Scientist: The target is a PadR family transcriptional regulator: MNATSASLLGLLDVCRGELTGGELVRVAQQRIGDFWSLTRSQVYRELAALETEGYVRPGARGARESRPYRITAEGRKVYRVWLTERLPDETIRIPLLLALAFGSRLPRRRLASLLAEAADEHRGRLDRYRAVDAELASADVDPYARATLSFGMHYEEAVLRWFATLPDEIRPSPPASDPRRKLTRRQDTS

The starting antibody Fv, numbered sequentially along each chain (H: and L:), is: VH: EVQLVQSGAEVKKPGSSVKVSCKASGYTSTDTDVSWVRQAPGQGLEWMGVINLYSGNTNYAQKFQGRVTITADESTSTAYMELSSLRSEDTAVYYCARTDEEPYWYFAYWGQGTLVTVSS VL: NFMLTQPHSVSESPGKTVTISCTRSSGDDKLGSVQWYQQRPGSAPTTVIYEDDKRPSGVPDRFSGSIDSSSNSASLTISGLKTEDEADYYCQSFDTTTLHWVFGGGTKLTVL

Predicted complex (target, then binder):
């Protein structure tokens, strides 16, 4: 059992019913994508392994890529045990910090531009999280989903505070005349 | 075989609350959903909310959020639905429906229904 | 939540075949597993189809279910219609975004 397998079983358990591999990728993006990534190839490889173990069963629909899967009762037991008793230690991999670690050897203007783009990206994420939180404030919603959103807001706020504390020599500087480029960054990394 | 028996019909005044019970007999699984579904006269089925008996977590349709409370008592194998601030449009038959342990994503068992009439 | 659209009513003669449709409202998401429930007047619903095309024990094989992915819809087909099949029929699926169950509006089947 690994984190990918536990994630797939958890998504099937929460969603009640059958999901295809493509639907699992989409639902993962919607529900856990802000902090956990699943690729299409990971999903299909792990579904095959989970079927062999008897933790999922295939549905009747379609060809292999369209074939839905459902979680078994045994699958529900295994992933719940894994999440409560076998959760691995957290590891942190932030590419921006890797760049800063070697920043004395990098072109100063390009690093400042990269930092400005990153700050804009984090601000955009925080604005998005706050909009979602405002929509949920008028409803009695799942406290666990609210908790992961709250973590995301606190995380982004802390990152933005960190940007504001950077020394002048490495402080973000917006590009002068170029149109702002938005780098697509996944929040979930290895 | 699982059978669901609900409490009897109720007549209520606007602004009051009603609590309907749903008792399961026979084999009962612990990792199942119990949903409540209502049907106004001449109308279709409307899902109100669910409790999962394993986790104790609930989820409510947006329309009923803030007015509905679903609970369960494992010792008596009984689920409850309480609807507050009743209005005349809450006049309906209220059903409990229960999933099996596997697959647990469809309503395998239905209660007989409980008529709740809200009138002044 | 998405909506499940059913025809308001259908009618057909005994011995004939009827099909009741259930279409998920427009959007990017595909229709998930579909259940069908039969409700006779004055009675609680009962399951006639689950997981698109499976019948619970005791449901006659003249009841069948199918999915049409191109139109994002499900169908309940009843062949060899009998007068006892006169009932309301509801489709149901699960909304994976809201984690809510969704019923179709229901179809009144009249056997003439």
């Amino acid at each position: 059992m690994n984190a990918t397998s536990a994630s797939l079983l958890g998504l099937l358990d929460v969603c009640r019913g059958e999901l295809t591999g493509g639907e699992l990728v989409r639902v993962a993006q919607q529900r856990i994508g802000d902090f956990w990534s699943l690729t299409r190839s990971q999903v299909y490889r792990e579904l095959a392994a989970l079927e062999t173990e008897g933790y999922v069963r295939p549905g009747a629909r379609g060809a292999r890529e369209s074939r839905p899967y459902r979680i078994t009762a045994e699958g529900r037991k295994v992933y719940r045990v894994w999440l409560t008793e076998r959760l691995p230690d957290e590891t942190i991999r932030i590419p921006l910090l890797l760049a800063l670690a070697f920043g004395s050897r990098l072109p100063r203007r390009r690093l400042a531009s990269l930092l400005a783009e990153a700050a804009d990206e984090h601000r955009g994420r925080l604005d998005r999280y706050r909009a979602v939180d405002a929509e949920l404030a008028s409803a009695d919603v799942d406290p666990y989903a609210r908790a992961t959103l709250s973590f995301g807001m606190h995380y982004e706020e802390a990152v933005l505070r960190w940007f504001a504390t950077l020394p002048d020599e490495i402080r973000p500087s917006p590009p002068a005349s170029d149109p702002r480029r938005k780098l697509t960054r996944r929040q979930d990394t290895s | 075989e699982v059978q669901l028996v609900q409490s009897g019909a109720e007549v209520k005044k606007p602004g009051s609350s009603v609590k309907v019970s749903c008792k399961a007999s026979g084999y009962t699984s612990t990792d199942t959903d119990v949903s409540w579904v209502r049907q106004a006269p001449g109308q279709g089925l409307e899902w109100m909310g669910v409790i999962n008996l394993y986790s104790g977590n609930t989820n409510y349709a947006q329309k009923f959020q803030g007015r509905v409370t679903i609970t369960a008592d494992e010792s008596t194998s009984t689920a409850y639905m309480e609807l507050s601030s009743l209005r005349s449009e809450d006049t309906a038959v209220y059903y409990c429906a229960r999933t099996d342990e596997e697959p647990y994503w469809y309503f395998a068992y239905w209660g007989q229904g409980t008529l709740v009439t809200v009138s002044s | 939540n998405f909506m499940l659209t059913q025809p308001h009513s259908v009618s057909e003669s005994p011995g004939k075949t009827v099909t009741i449709s259930c279409t998920r409202s427009s959007g990017d998401d595909k229709l998930g597993s579909v259940q069908w429930y039969q409700q006779r007047p004055g009675s609680a619903p009962t399951t006639v189809i689950y997981e698109d095309d499976k019948r619970p024990s005791g449901v006659p094989d003249r009841f069948s279910g199918s999915i049409d992915s191109s139109s994002n819809s499900a169908s309940l087909t009843i062949s060899g219609l009998k007068t006892e099949d006169e009932a309301d029929y509801y489709c149901q699926s699960f909304d994976t975004t809201t984690l809510h169950w969704v019923f179709g509006g229901g179809t009144k089947l009249t056997v003439l």

All structures and effects here come from computation, not experiment.

H:Y104 hydrogen-bonds to target D13 and lies against R16 and R76, while L:S33 grazes E18. Does H:Y104K + L:S33M favour or disfavour binding?

Colleague: It strongly disfavours predicted binding, so the starting design remains the baseline. No reliable pose emerges, but lysine probably sits badly between two arginines.

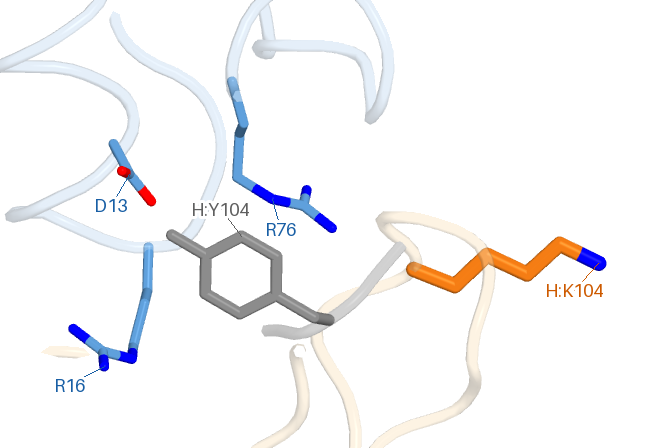
H:Y104K overlaid on the baseline pose near D13, R16 and R76, with the old side chain gray, the new orange and target residues blue. Only one of the repeated predictions is pictured each time, with dashes for its possible hydrogen bonds; a bond that most other predictions lack is treated as absent in the text.

Scientist: H:D31 forms salt bridges with target R76 and R80, H:Y54 touches R80, L:K30 grazes E23, and L:F94 contacts C15 and R16. Would H:D31S + H:Y54R + L:K30R + L:F94N be a step backward?

Colleague: Yes, predicted binding worsens sharply. The new contacts are uncertain, though removing an acid and adding arginine near target R80 may cause repulsion.

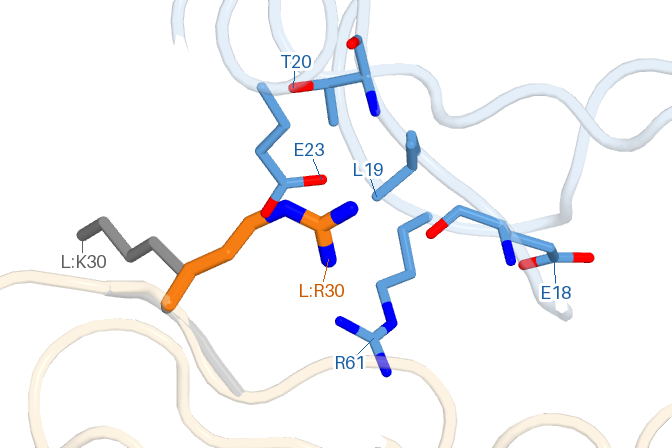
L:K30R overlaid on the baseline pose near target E18, L19 and E23.

Scientist: L:V34 has no steady contact, unlike the salt-bridged H:D31. Does H:D31W + L:V34W make the binder stick better?

Colleague: No, modelled binding is worse, with no dependable pose. Lost charge pairing or added bulk could be responsible.

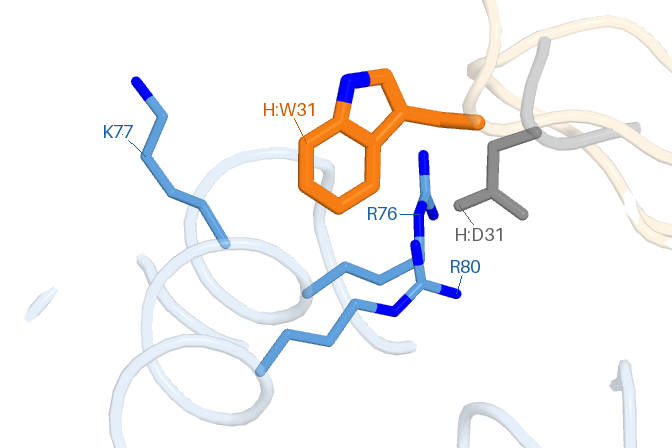
H:D31W beside target R76, K77 and R80.

Scientist: L:F94 and L:W101 rest against target R16, H:N52 grazes it, and L:K54 sits near the similarly charged R70. Does H:N52Y + L:K54W + L:F94D + L:W101Q cost us anything?

Colleague: Yes, much predicted binding is lost. The candidate cannot be placed reliably, perhaps because two aromatic supports for target R16 disappear.

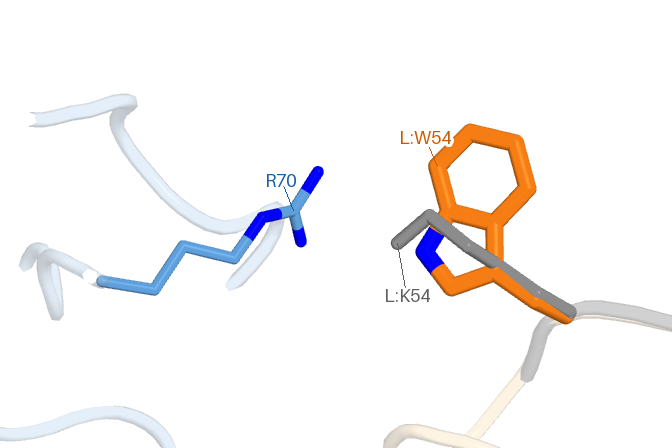
L:K54W overlaid on the baseline pose near target R70.

Scientist: H:D31, H:N52 and L:W101 face those target arginines, while L:L31 has no steady partner. Does H:D31Y + H:N52E + L:L31Q + L:W101Q strengthen or weaken the complex?

Colleague: It weakens the predicted complex and leaves its geometry uncertain. The new glutamate may not compensate for the lost aspartate and tryptophan.

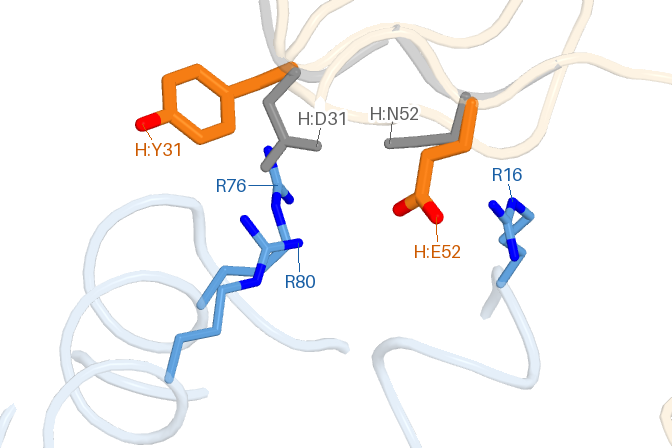
H:D31Y + H:N52E overlaid on the baseline pose near target R16, R76 and R80.

Scientist: H:Y104 bonds to target D13, L:E51 pairs with R70 near E18, and L:F94 and L:T96 touch C15. Does H:Y104F + L:E51R + L:F94L + L:T96V favour or disfavour binding?

Colleague: It heavily disfavours computed binding, with no trustworthy pose. The missing tyrosine hydroxyl and the charge reversal beside target R70 are both suspects.

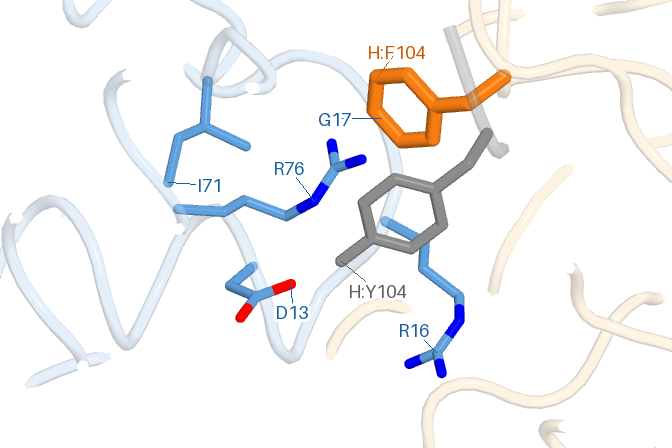
H:Y104F overlaid on the baseline pose near target D13, R16 and R76.

Scientist: H:Y54 touches target R80, and H:W105 covers R16, G17 and R70. Would H:Y54Q + H:W105E be a step backward?

Colleague: Yes, a large one in the predictions. The contacts are unresolved, so the cause is unclear.

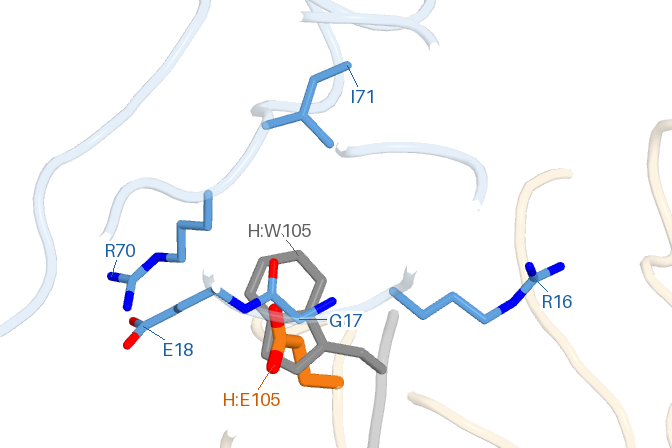
H:W105E overlaid on the baseline pose near target R16, E18 and R70.

Scientist: H:D33 forms a salt bridge with target R16, which L:F94 also contacts. Does H:D33I + L:F94L make the binder stick better?

Colleague: No, predicted binding is far worse and no pose is convincing. Isoleucine cannot balance the arginine's charge, and leucine lacks an aromatic face, so either could matter.

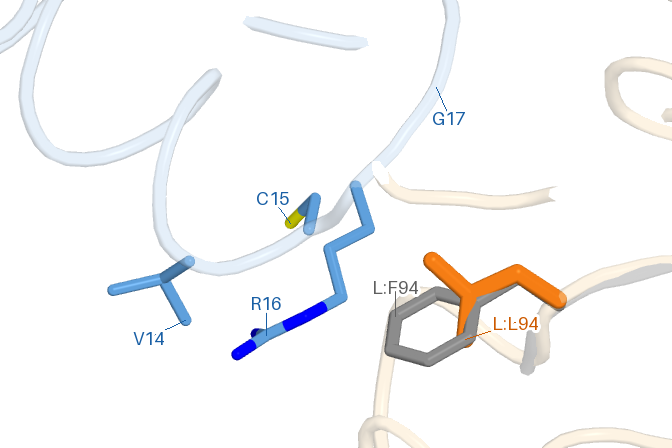
L:F94L overlaid on the baseline pose near target C15 and R16.

Scientist: H:Y54 meets target R80, H:Y104 and H:W105 meet R16, and L:S33 brushes E18. Does H:Y54F + H:Y104K + H:W105Q + L:S33M cost us anything?

Colleague: Yes, modelled binding falls steeply. Placement is uncertain, but lysine among target arginines is again a plausible cause.

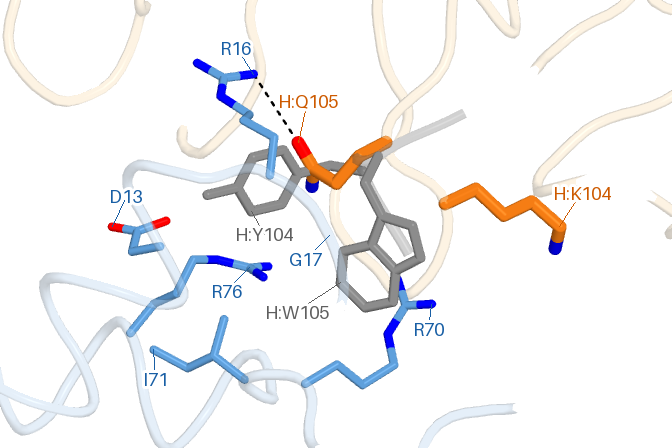
H:Y104K + H:W105Q beside target D13, R16, R70 and R76.

Scientist: H:E101's backbone bonds to target R76, H:E102 pairs with R57 and contacts T72 and A73, and H:Y104 and L:F94 touch R16. Does H:E101S + H:E102T + H:Y104N + L:F94Y strengthen or weaken the complex?

Colleague: It is predicted to weaken it. Without a reliable pose, I can only suspect the loss of H:E102's charge and H:Y104's ring.

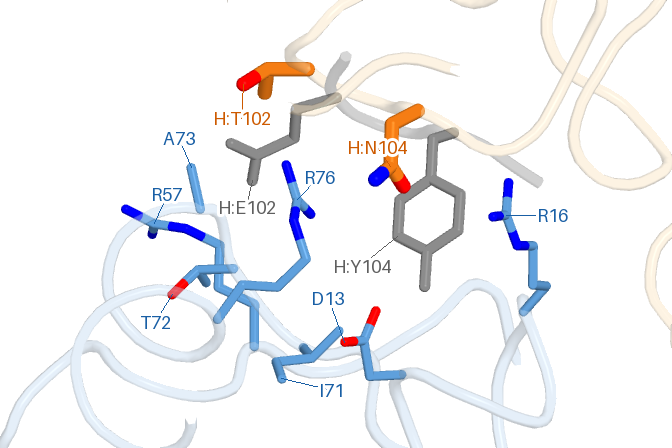
H:Y104N + H:E102T beside target D13, R16, R57 and A73.

Scientist: H:W105 covers target R16, G17 and R70, and L:D29 pairs with R26. L:G32 has no steady contact, while L:E51 pairs with R70 but sits near the acidic E18. Does H:W105Q + L:D29S + L:G32R + L:E51L favour or disfavour binding?

Colleague: It strongly favours predicted binding, and this candidate becomes the baseline. L:R32 forms a salt bridge with target E23 and lies against L19, although close to the positive R26. L:L51 rests on G17 and E18, H:Q105 still touches R16, and L:S29 has no steady partner.

Elsewhere, L:K54 pairs with target E18, H:Y104 gains a backbone hydrogen bond to R16, and L:H100 meets D140, while L:F94 leaves C15 and L:L99 leaves V14. Relieving repulsion at E18 and engaging E23 probably outweigh the lost salt bridges, but no substitution is isolated.

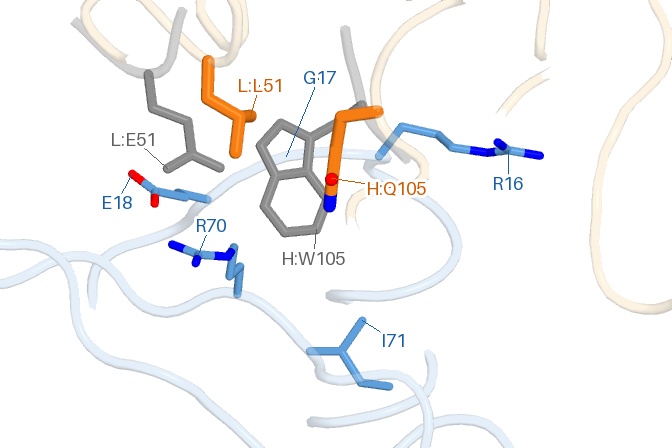
H:W105Q + L:E51L beside target R16, G17, E18 and R70.

Scientist: Now H:E102 pairs with target R57, H:Y104 bonds to D13, L:R32 pairs with E23, and L:L99 touches D142. Would H:E102V + H:Y104K + L:R32N + L:L99V be a step backward?

Colleague: Yes, computed binding worsens greatly, leaving no dependable pose. Removing salt bridges on both chains along with the tyrosine likely costs too much.

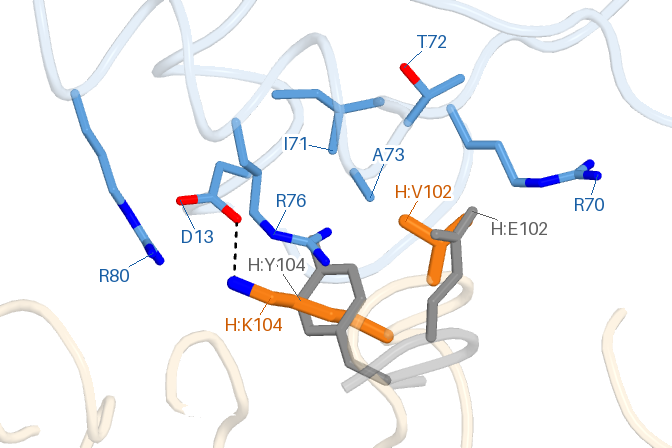
H:Y104K + H:E102V beside target D13, T72, A73 and R76.

Scientist: H:Y104 also nestles against target R16, I71 and R76, and L:R32 against L19. Does H:Y104K + L:R32K make the binder stick better?

Colleague: No, predicted binding is worse. L:K32 keeps the salt bridge to target E23 but leaves L19. H:K104 keeps the backbone bond to R16, yet loses the D13 bonds and ring packing. Its charge lands near R16, R76 and R80, which probably drives the loss.

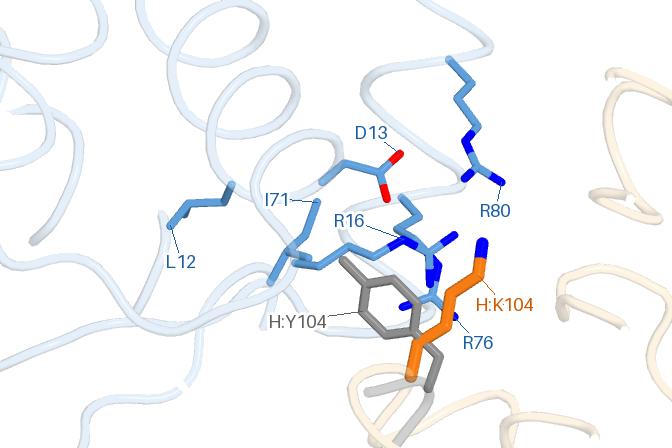
H:Y104K beside target D13, R16, R76 and R80.

Scientist: H:Q105 touches target R16, and L:S33 skims R16, G17 and E18. Does H:Q105R + L:S33M cost us anything?

Colleague: Yes, a great deal of predicted binding. The pose is uncertain, but arginine may repel target R16, and methionine may crowd that loop.

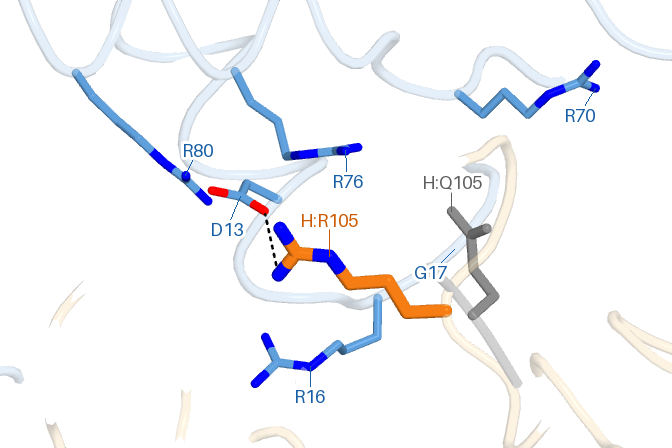
H:Q105R beside target R16, G17 and R70.

Scientist: H:Y54 touches target R80, L:R32 pairs with E23, L:L51 covers G17 and E18, and L:T96 contacts C15 and R31. Does H:Y54F + L:R32K + L:L51E + L:T96I strengthen or weaken the complex?

Colleague: It greatly weakens the modelled complex. No contacts are reliable, though restoring glutamate beside target E18 plausibly restores repulsion.

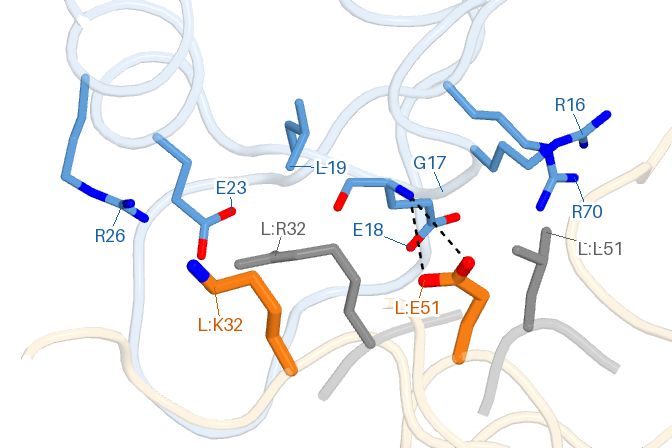
L:L51E + L:R32K beside target E18, E23 and R70.

Scientist: L:R32 contacts target L19 and E23 near R26, while L:T97 only brushes V141 and D142. Does L:R32K + L:T97W favour or disfavour binding?

Colleague: It favours predicted binding, and both substitutions join the baseline. L:W97 lies against target Q30 and R31 and makes a backbone-to-backbone hydrogen bond with D142. L:K32 keeps E23, losing both the L19 contact and the proximity to R26, and H:E101 gains a salt bridge with K77. Tryptophan's broad surface probably helps, although it is never tried alone.

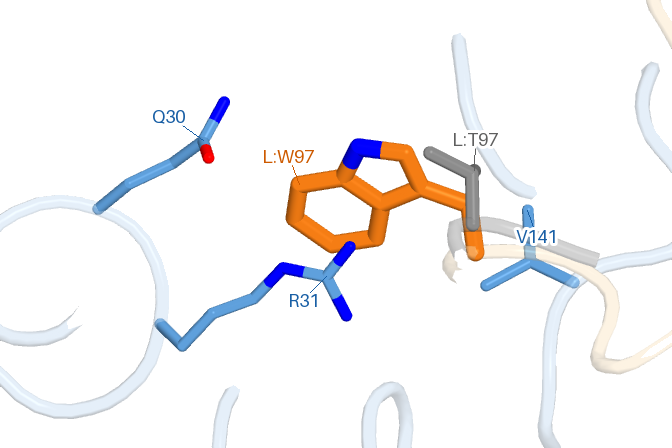
L:T97W beside target Q30, R31 and V141.

Scientist: Which design is best overall?

Colleague: The one carrying H:W105Q + L:D29S + L:G32K + L:E51L + L:T97W. It is predicted to bind far better than the start, with moderate confidence in its interface: VH: EVQLVQSGAEVKKPGSSVKVSCKASGYTSTDTDVSWVRQAPGQGLEWMGVINLYSGNTNYAQKFQGRVTITADESTSTAYMELSSLRSEDTAVYYCARTDEEPYQYFAYWGQGTLVTVSS VL: NFMLTQPHSVSESPGKTVTISCTRSSGDSKLKSVQWYQQRPGSAPTTVIYLDDKRPSGVPDRFSGSIDSSSNSASLTISGLKTEDEADYYCQSFDTWTLHWVFGGGTKLTVL

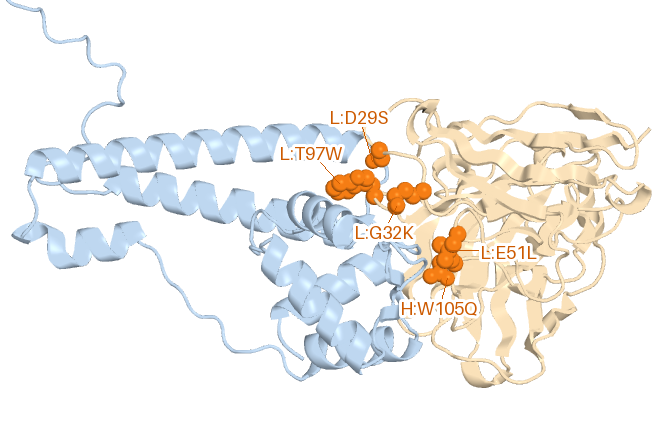
The final complex, with the target pale blue, the binder pale orange and side chains that differ from the start as orange spheres.

Scientist: What does this target want from a binder?

Colleague: The predictions favour acids facing its basic residues: H:D31 at R76 and R80, H:D33 at R16, H:E101 at K77, and H:E102 at R57. They also favour aromatic rings around target R16, from L:F94, L:W101 and H:Y104, which hydrogen-bonds to D13 as well. At H:105, neutral glutamine suffices in the best design.

On the light chain, the preferred combination has leucine at L:51 beside target E18, a positive residue at L:32 for E23, and tryptophan at L:97 against Q30 and R31.

The predictions argue against positive charge at H:104 or H:105, an acid at L:51, and stripping acids or rings from the anchoring positions. Every candidate combines substitutions, so these single-position preferences remain inferences.